The target is a bacterial ArsC family transcriptional regulator.

Target sequence: MTTVFGIKNCDTLKKALKWLDNQGIDYQYHDYRKDGLDAQMLQTFVAELGWEALINKRGTTYRQLSDEQKAHLDQASAIAIMLDNPAIIKRPLLVHKGSYYLGFKENQYADIFA

Starting antibody Fv, numbered sequentially along each chain: VH: QVQLVQSGAEVKKPGSSVKVSCKASGGSIRYSPFSWVRQAPGQGLEWMGWIMAGFGLENYAQKFQGRVIITADESSNTAYMELNSLKSEDTAVYYCAKLEFKVKKSGGKYDLQETYIWGQGTMVTVSS VL: DIVLTQTPLSLPVSLGDQASISCRSSQSFVDSSGNTYLHWYLQKPGQSPKLLIYKVSNRASGVPDRFSGSGSGTDFTLKISRVEAEDLGVYFCSQHDFLGPITFGAGTKLELK

Predicted starting complex, target first:
């Protein structure tokens, strides 16, 4: 089973989905805003990848966090922030055969699906 | 609030199979571990396996590999545990358990609360 | 596989006593975020287990403050400062990591002398 997680209006996500389509790979797309996001899902990602890896520090959402929030970020506060602000979650997140991957690079995806 | 309701008690003969259902309400079973645990009379708890239906993942305890099948029907929000080739030693209460995480704010700090939501248990008696 | 060893297996008490139950693991199990998913449950006769303490030391909602958990590495302890009649039953420790097996201690029966 192959599932891609993210939110629309992300260039990297679009590239990933296009690559999968061009390779004829069957997958499900899960949009956090349309299809849901909860603490159980996020804790699964955190357990596999770590909460620090999941936070997109280059986006507007991260910059809008207070200095106190940034200084005291931990697993629980990171999950709370991601629930309230799905755009802060790095995307795409790929789940394939029990393995979890962040971002999109063609050579990486080629190795994953070889 | 998530609740788990299991199918009723069963009496089975050795060599037969049993399939216990566990219906969840108040939350989806799709993206969380959904475990089966049994307890023989007067004994401790024994984990049998889990399923994460939305990820297509499952994990079985080595003792039960080849005899237990855990499945889920997402349309009915119901998980199932089937145990084959029953023996008298399989007489036990069988529980389903769903792992829940909640993020709570207390005293200005966030806490990740973790709880298993347990079904009421299903007694399976294996006797000749 | 992780093995959890509880001691004692039976703990006779008088009401008002302090009780202490040990859970020792065969190895450390700390996730990448620094969490130890070591939990304590109470099971009364004919009931499913009820969570008391999660992640070593955090009381579950509605659990009285006479219950406390502590420990690190491989050694963990549940304490009851003043045992009440409603506290009688079997106590289990457990552990998990989201992709591994869930393991349970053998249990400690807290019972009246």
């Amino acid at each position: 089973m192959t599932t891609v997680f993210g939110i629309k209006n992300c260039d990297t996500l679009k590239k990933a989905l296009k690559w999968l389509d061009n390779q004829g790979i069957d997958y499900q797309y899960h949009d956090y805003r349309k299809d849901g996001l909860d603490a159980q899902m996020l804790q699964t990602f955190v357990a596999e990848l770590g909460w620090e890896a999941l936070i997109n520090k280059r986006g507007t959402t991260y910059r809008q966090l207070s200095d106190e929030q940034k200084a005291h970020l931990d697993q629980a506060s990171a999950i709370a922030i991601m629930l309230d602000n799905p755009a802060i979650i790095k995307r795409p997140l790929l789940v394939h055969k029990g393995s979890y991957y962040l971002g999109f690079k063609e050579n990486q995806y080629a190795d994953i699906f070889a | 609030q998530v609740q788990l309701v299991q199918s009723g008690a069963e009496v089975k003969k050795p060599g037969s199979s049993v399939k216990v259902s566990c219906k969840a309400s108040g939350g989806s079973i799709r993206y969380s571990p959904f475990s089966w645990v049994r307890q023989a009379p007067g004994q401790g708890l024994e984990w049998m396996g889990w399923i994460m239906a939305g990820f297509g993942l499952e994990n079985y305890a080595q003792k039960f590999q080849g005899r237990v099948i855990i499945t889920a029907d997402e349309s009915s929000n119901t998980a199932y545990m089937e145990l084959n080739s029953l023996k008298s030693e399989d007489t036990a209460v069988y529980y389903c358990a769903k792992l829940e995480f909640k993020v709570k704010k207390s005293g200005g700090k966030y806490d990740l609360q973790e709880t298993y939501i347990w079904g009421q248990g299903t007694m399976v008696t294996v006797s000749s | 596989d992780i093995v959890l060893t509880q001691t004692p297996l039976s703990l006779p008490v008088s009401l008002g006593d302090q009780a202490s139950i040990s859970c020792r693991s065969s190895q450390s199990f700390v996730d990448s975020s620094g969490n130890t998913y070591l939990h304590w449950y109470l099971q009364k006769p004919g009931q499913s287990p009820k969570l008391l303490i999660y992640k070593v030391s955090n009381r579950a909602s509605g659990v009285p403050d006479r219950f406390s958990g502590s420990g690190s590495g491989t050694d963990f302890t549940l304490k009851i400062s003043r045992v009440e009649a409603e506290d009688l039953g079997v106590y289990f420790c457990s552990q998990h990591d989201f992709l591994g097996p869930i393991t349970f201690g053998a249990g400690t029966k807290l019972e009246l002398k």

All structures and binding effects here are predicted by computation, and none has been measured.

The first candidate is VH R30F + VL S33N + VL Y37L. In the starting design, our reference, VH Arg30 grazes target Gln28, VL Ser33 rests against target Gln75, and VL Tyr37 hydrogen-bonds to target Gln43. The candidate ranks worse and is dropped. VL Asn33 keeps the Gln75 contact and bonds to the backbone of target Val46 and Trp51, but VH Phe30 and VL Leu37 find no lasting partner, and VH Tyr31 leaves target Phe5. The losses may outweigh the new bonds.

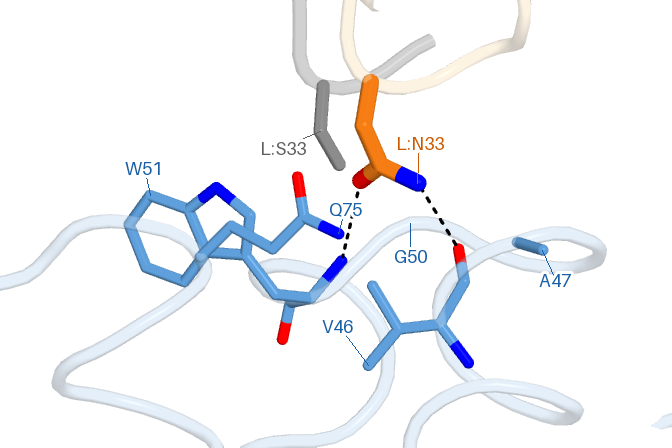
VL S33N near target Val46, Trp51 and Gln75, with the old side chain gray, the new one orange and target residues blue. Dashes in these pictures mark polar contacts in a single prediction; the description keeps to bonds found in a majority of the models.

Next comes VH Y31V + VH L112F + VL D31N. VH Tyr31 lies against target Phe5, His30 and Met41 and hydrogen-bonds to the histidine. VH Leu112 touches target Gln75, Ala76 and Ile79, while VL Asp31 has no regular partner. This set is predicted to weaken binding greatly. The antibody can no longer be placed reliably, so new contacts are unknown. Valine may be too short to stand in for tyrosine.

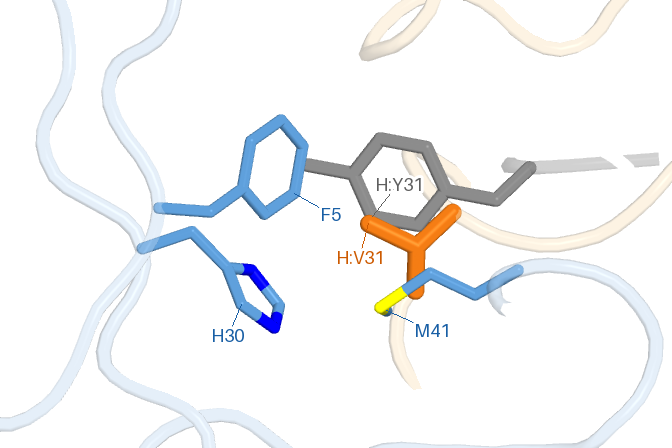
VH Y31V with target Phe5, His30 and Met41.

VH F55V + V103P + Y110I involves two largely nonpolar patches. VH Phe55 sits among target Phe5, Thr44, Phe45 and Val95, while VH Val103 and Tyr110 together cover Ala76, Ser77, Ile79 and Ala80 on a target helix. A much weaker binder is expected, again without a dependable pose. Removing the rings could cost packing, and proline could distort CDR-H3, but these effects cannot be separated.

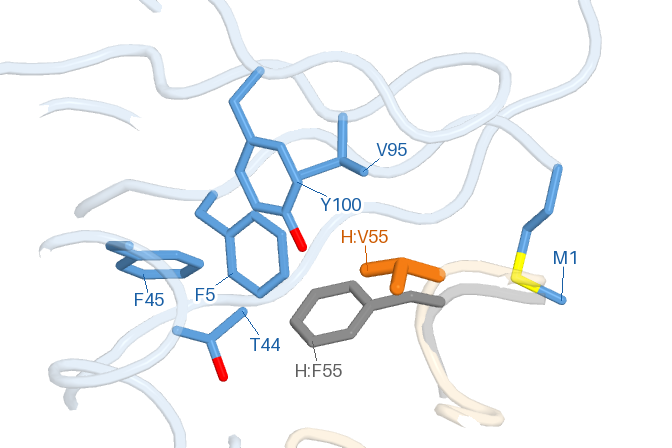
VH F55V with target Phe5, Thr44, Phe45 and Val95.

VH Y31Q + F55V replaces both rings that meet target Phe5. The pair is predicted to be deleterious, and the starting design remains the reference. VH Gln31 retains only target Met41, and VH Val55 merely skims the surface. Neither side chain seems able to supply the broad nonpolar face of a ring.

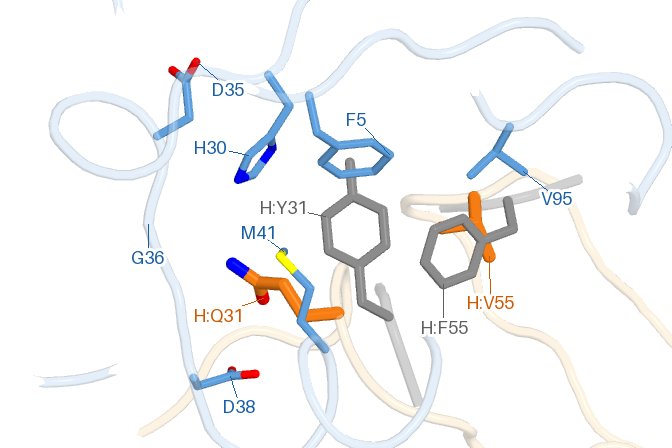
VH Y31Q + F55V with target Phe5, His30, Met41 and Val95.

Now consider VH F101L + VL I102T. VH Phe101 leans on target Gln43 and makes a backbone hydrogen bond with target Gln40, whereas VL Ile102 makes no sustained contact. The replacements are predicted to strengthen binding, and this candidate becomes the reference. VH Leu101 fits against target Ala39, Gln40 and Gln43, and VL Thr102 stays unengaged. A branched aliphatic side chain may follow this helix better than a flat ring, although an indirect contribution from VL is possible. Some contacts elsewhere also differ in the new reference.

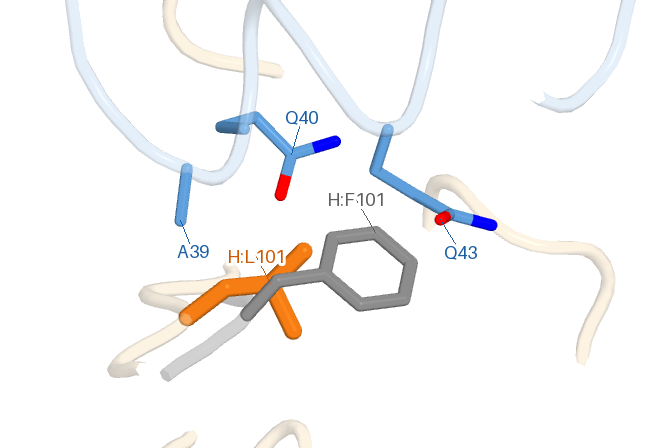
VH F101L with target Ala39, Gln40 and Gln43.

In VH R30I + VL G100L, the outgoing arginine hydrogen-bonds to target Gln28, and the glycine has no consistent target contact. This candidate ranks far worse and yields no trustworthy pose. Isoleucine cannot make the side-chain bond, and leucine may disturb a CDR-L3 shape that glycine permits.

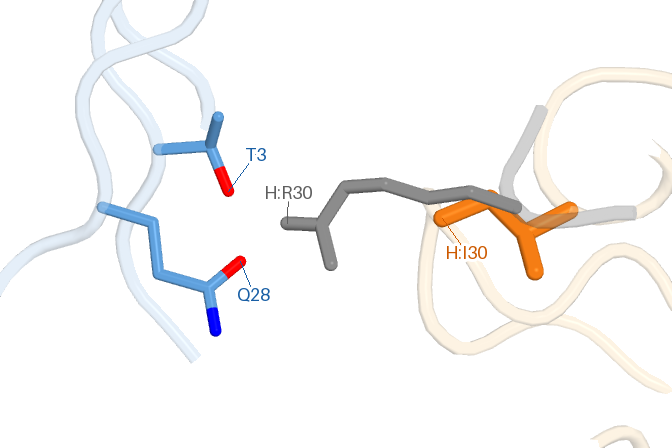
VH R30I with target Thr3 and Gln28.

VH L101G + VL N35H changes the leucine lying on target Ala39, Gln40 and Gln43, along with an asparagine that brushes target Gln75. Predicted binding weakens. VH Gly101 makes a backbone hydrogen bond with Gln40, VL His35 stays marginal, and VH Leu112 loses target Ile79. Even with a further bond from VH Glu114 to target Gln40, polar contacts apparently do not compensate for the missing packing.

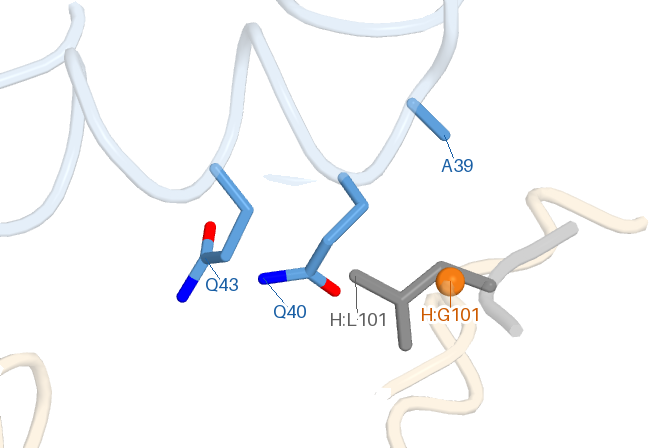
VH L101G with target Ala39, Gln40 and Gln43.

Take VH Y31L + VH F55Y + VL S33D. VH Tyr31 contacts target Phe5, His30 and Met41, VH Phe55 contacts target Phe5, Met41, Thr44, Phe45 and Val95, and VL Ser33 just reaches target Gln75. The result is expected to be a weaker binder. Yet VH Leu31 keeps the same partners, VH Tyr55 trades target Met41 for Tyr100, and VL Asp33 remains peripheral. VH Val103 does lose target Ile79, but the contacts give no clear explanation. One possible cost is placing a hydroxyl in a nonpolar patch.

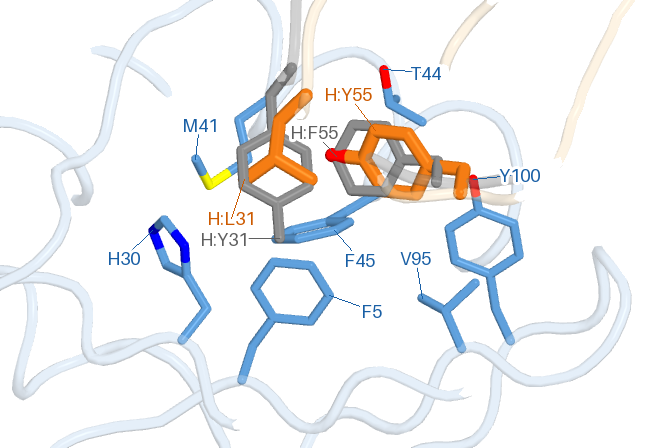
VH Y31L + F55Y with target Phe5, His30, Met41, Phe45 and Tyr100.

VH Y110E + VL L99R introduces charges in place of a tyrosine covering target Ala76, Ser77 and Ala80 and a leucine lightly touching target Gln40 and Thr44. The combination is predicted to be roughly neutral, so the reference stands. VH Glu110 keeps Ala76 and Ser77 but loses Ala80, while VL Arg99 meets target Ala47 and forms a salt bridge with target Glu48. Gain and loss may cancel, or both may be small.

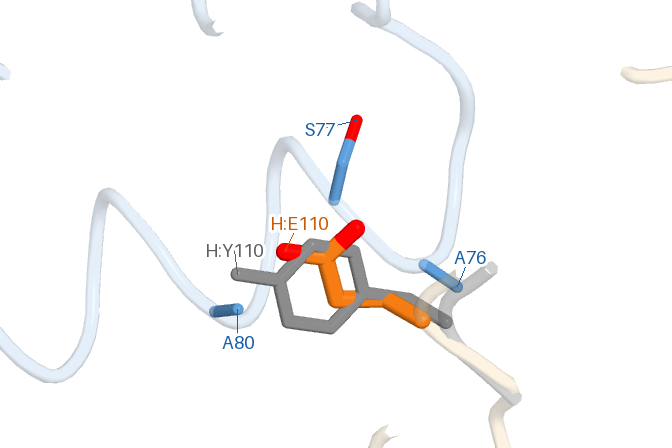
VH Y110E with target Ala76, Ser77 and Ala80.

In VH A53L + L101D, the original alanine grazes target Met1, and the leucine spans target Ala39, Gln40 and Gln43. The pair is predicted to be strongly deleterious. VH Leu53 still only grazes Met1, and VH Asp101 gives up Gln43. A short, charged side chain probably pays to shed water here while returning less packing, though the extra bulk at VH 53 may also matter.

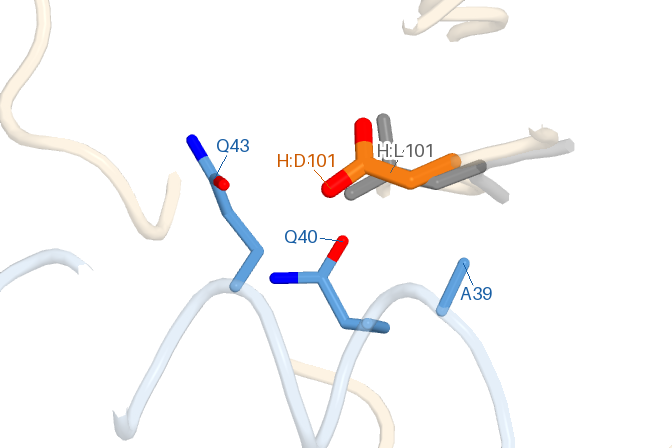
VH L101D with target Ala39, Gln40 and Gln43.

VL N35L + Y37F + L99Y alters residues with only faint contacts in the reference: VL Asn35 with target Gln75, VL Tyr37 with target Gln43 and Gln75, and VL Leu99 with target Gln40 and Thr44. It ranks about the same and is not kept. VL Leu35 remains marginal, VL Phe37 disengages, and VL Tyr99 settles on target Thr44 as VL Phe98 leaves it. This edge of the interface appears fairly tolerant.

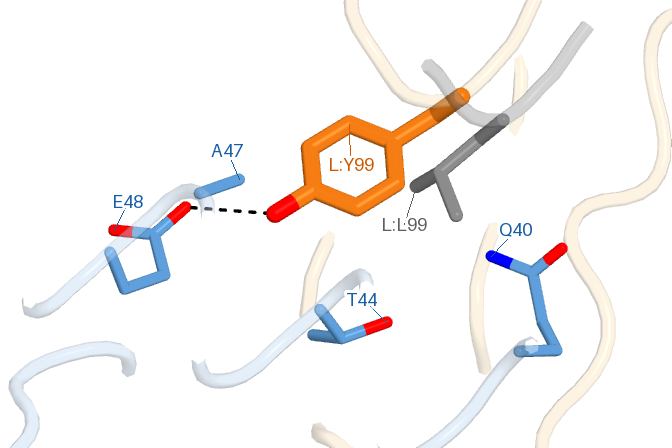
VL L99Y with target Gln40, Thr44, Ala47 and Glu48.

VH Y31A + G56N replaces the ring on target Phe5, His30 and Met41 and a glycine at the fringe of target Met1. These replacements are predicted to weaken binding. VH Asn56 contacts Met1 and hydrogen-bonds to target Thr3 and Gln28, but VH Ala31 abandons the tyrosine's patch, and VH Arg30 loses its own bond to Gln28. New polar contacts again seem a poor exchange for packing.

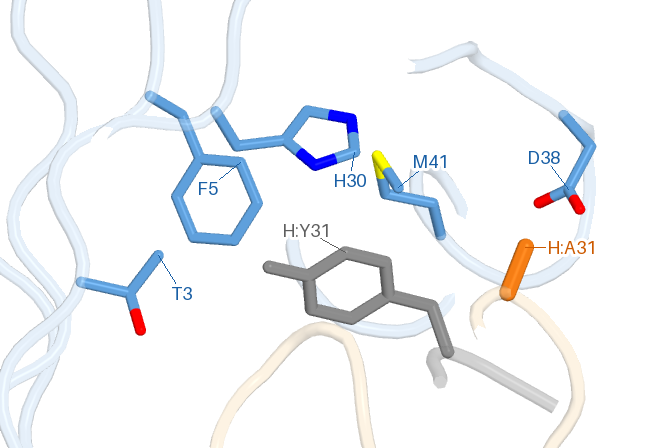
VH Y31A with target Phe5, His30 and Met41.

With VH V103W + Y110V, the valine against target Ile79, Ala80 and Leu83 grows, and the tyrosine over target Ala76, Ser77 and Ala80 shrinks. The candidate ranks far worse, and its position on the target is uncertain. Tryptophan may not fit where valine does, and valine may lack the reach needed at VH 110.

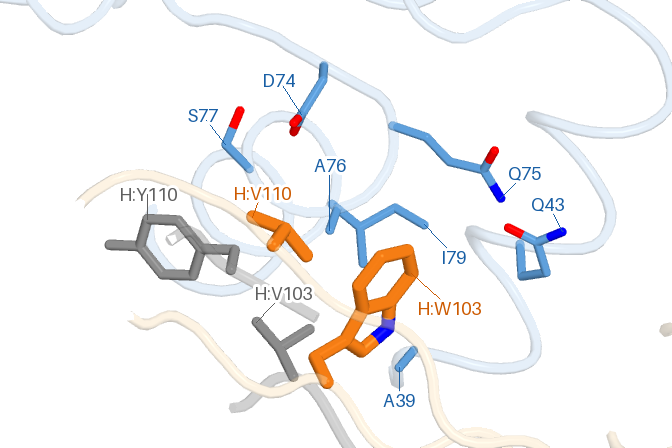
VH V103W + Y110V laid onto the reference pose, with target Gln75, Ala76, Ser77 and Ile79.

VH S32A + L57A + S106K changes two serines without stable target contacts and a leucine that skims target Thr44, Gly98 and Tyr100. It is predicted to be beneficial, and all three replacements enter the reference. VH Ala32 now rests on target Gln40, while VH Ala57 and Lys106 have no steady partner. Elsewhere VL Tyr37 gains a hydrogen bond to target Gln75, but VH Arg30 and VL Phe98 lose contacts. The alanine's packing may help, though such mixed changes do not settle the cause.

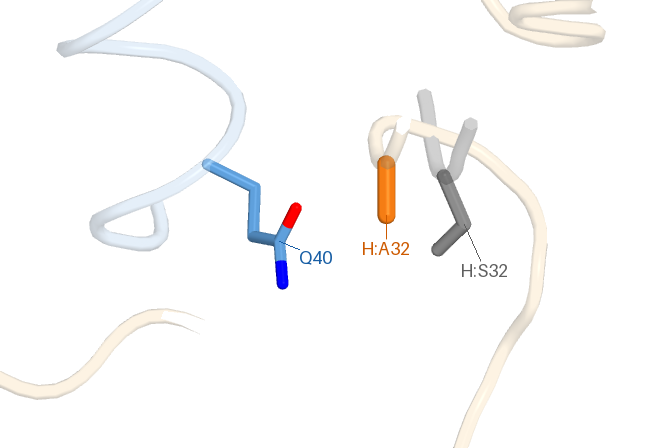
VH S32A with target Gln40.

In VH P33I + M52I, the proline being replaced brushes target Gln40, and the methionine lies against target Thr44. A weaker binder is expected, so neither replacement is kept. Both isoleucines contact Thr44, and VH Ile33 also meets Gln40. However, VH Ala32 and Leu101 lose target Gln40, and VH Val103 loses target Ile79. The branched side chains may displace useful packing, despite gains by VH Phe55 and Leu112.

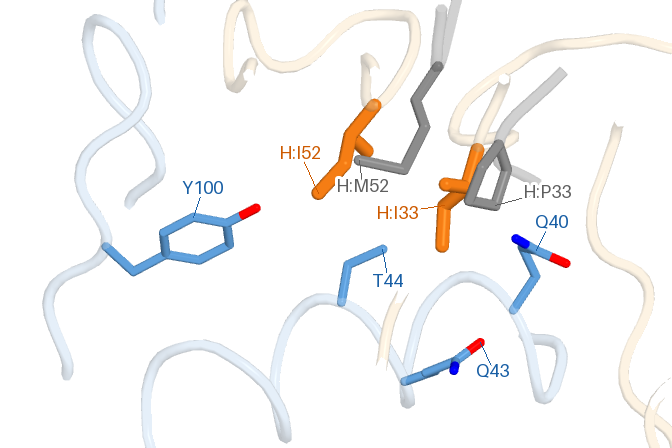
VH P33I + M52I with target Gln40, Gln43, Thr44 and Tyr100.

VH P33I + F34T + A53Y changes the same proline beside target Gln40, together with a phenylalanine and an alanine that do not engage the target. This candidate ranks better and becomes the reference. VH Ile33 only brushes Gln40, VH Thr34 stays out of contact, and VH Tyr53 grazes target Met1. VH Arg30 regains target Gln28 and VH Val103 regains target Leu83, while the recent gains at VH Ala32 and VL Tyr37 lapse. The predicted benefit may be indirect, arising from loop shape. Since P33I appears in both a worse and a better candidate, it cannot be credited alone.

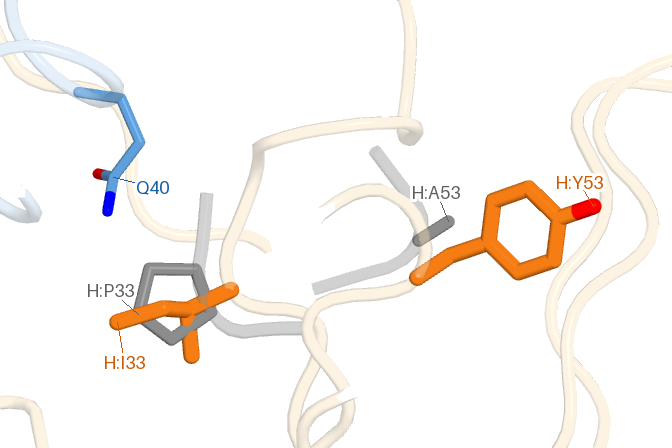
VH P33I + A53Y with target Gln40.

That candidate is the best overall. It carries VH S32A + P33I + F34T + A53Y + L57A + F101L + S106K and VL I102T, has a confidently modelled interface, and ranks far better than the start.

Its sequence is: VH: QVQLVQSGAEVKKPGSSVKVSCKASGGSIRYAITSWVRQAPGQGLEWMGWIMYGFGAENYAQKFQGRVIITADESSNTAYMELNSLKSEDTAVYYCAKLELKVKKKGGKYDLQETYIWGQGTMVTVSS VL: DIVLTQTPLSLPVSLGDQASISCRSSQSFVDSSGNTYLHWYLQKPGQSPKLLIYKVSNRASGVPDRFSGSGSGTDFTLKISRVEAEDLGVYFCSQHDFLGPTTFGAGTKLELK

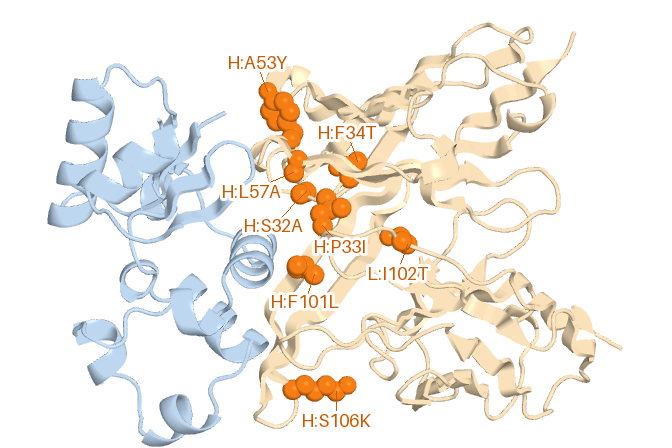
The final complex, with the target pale blue, the antibody pale orange and side chains that differ from the start as orange spheres.

The predictions favor a binder that packs closely against three areas of this target, although every candidate combines replacements, so single-position preferences remain inferences. On the patch around target Phe5, His30, Met41 and Phe45, they favor the rings of VH Tyr31 and Phe55, with VH Arg30 nearby to hydrogen-bond to target Gln28. Along the target helix from Ala39 to Thr44, they favor the flexible nonpolar side chains of VH Leu101 and Met52. On the target helix from Gln75 to Leu83, they favor compact VH Val103 beside VH Leu112 and Tyr110, though glutamate at VH 110 is tolerated in one combination.

VL completes the interface, with polar Ser33 and Asn35 at target Gln75, Phe98 at target Gln43, and Leu99 at target Ala47 and Glu48. VL 99 also appears to accept arginine or tyrosine. The predictions argue against shrinking the rings at VH 31 and 55, putting glycine or aspartate at VH 101, putting proline or tryptophan at VH 103, and trading central packing for peripheral hydrogen bonds. They favor keeping these anchors while varying the loop residues around them.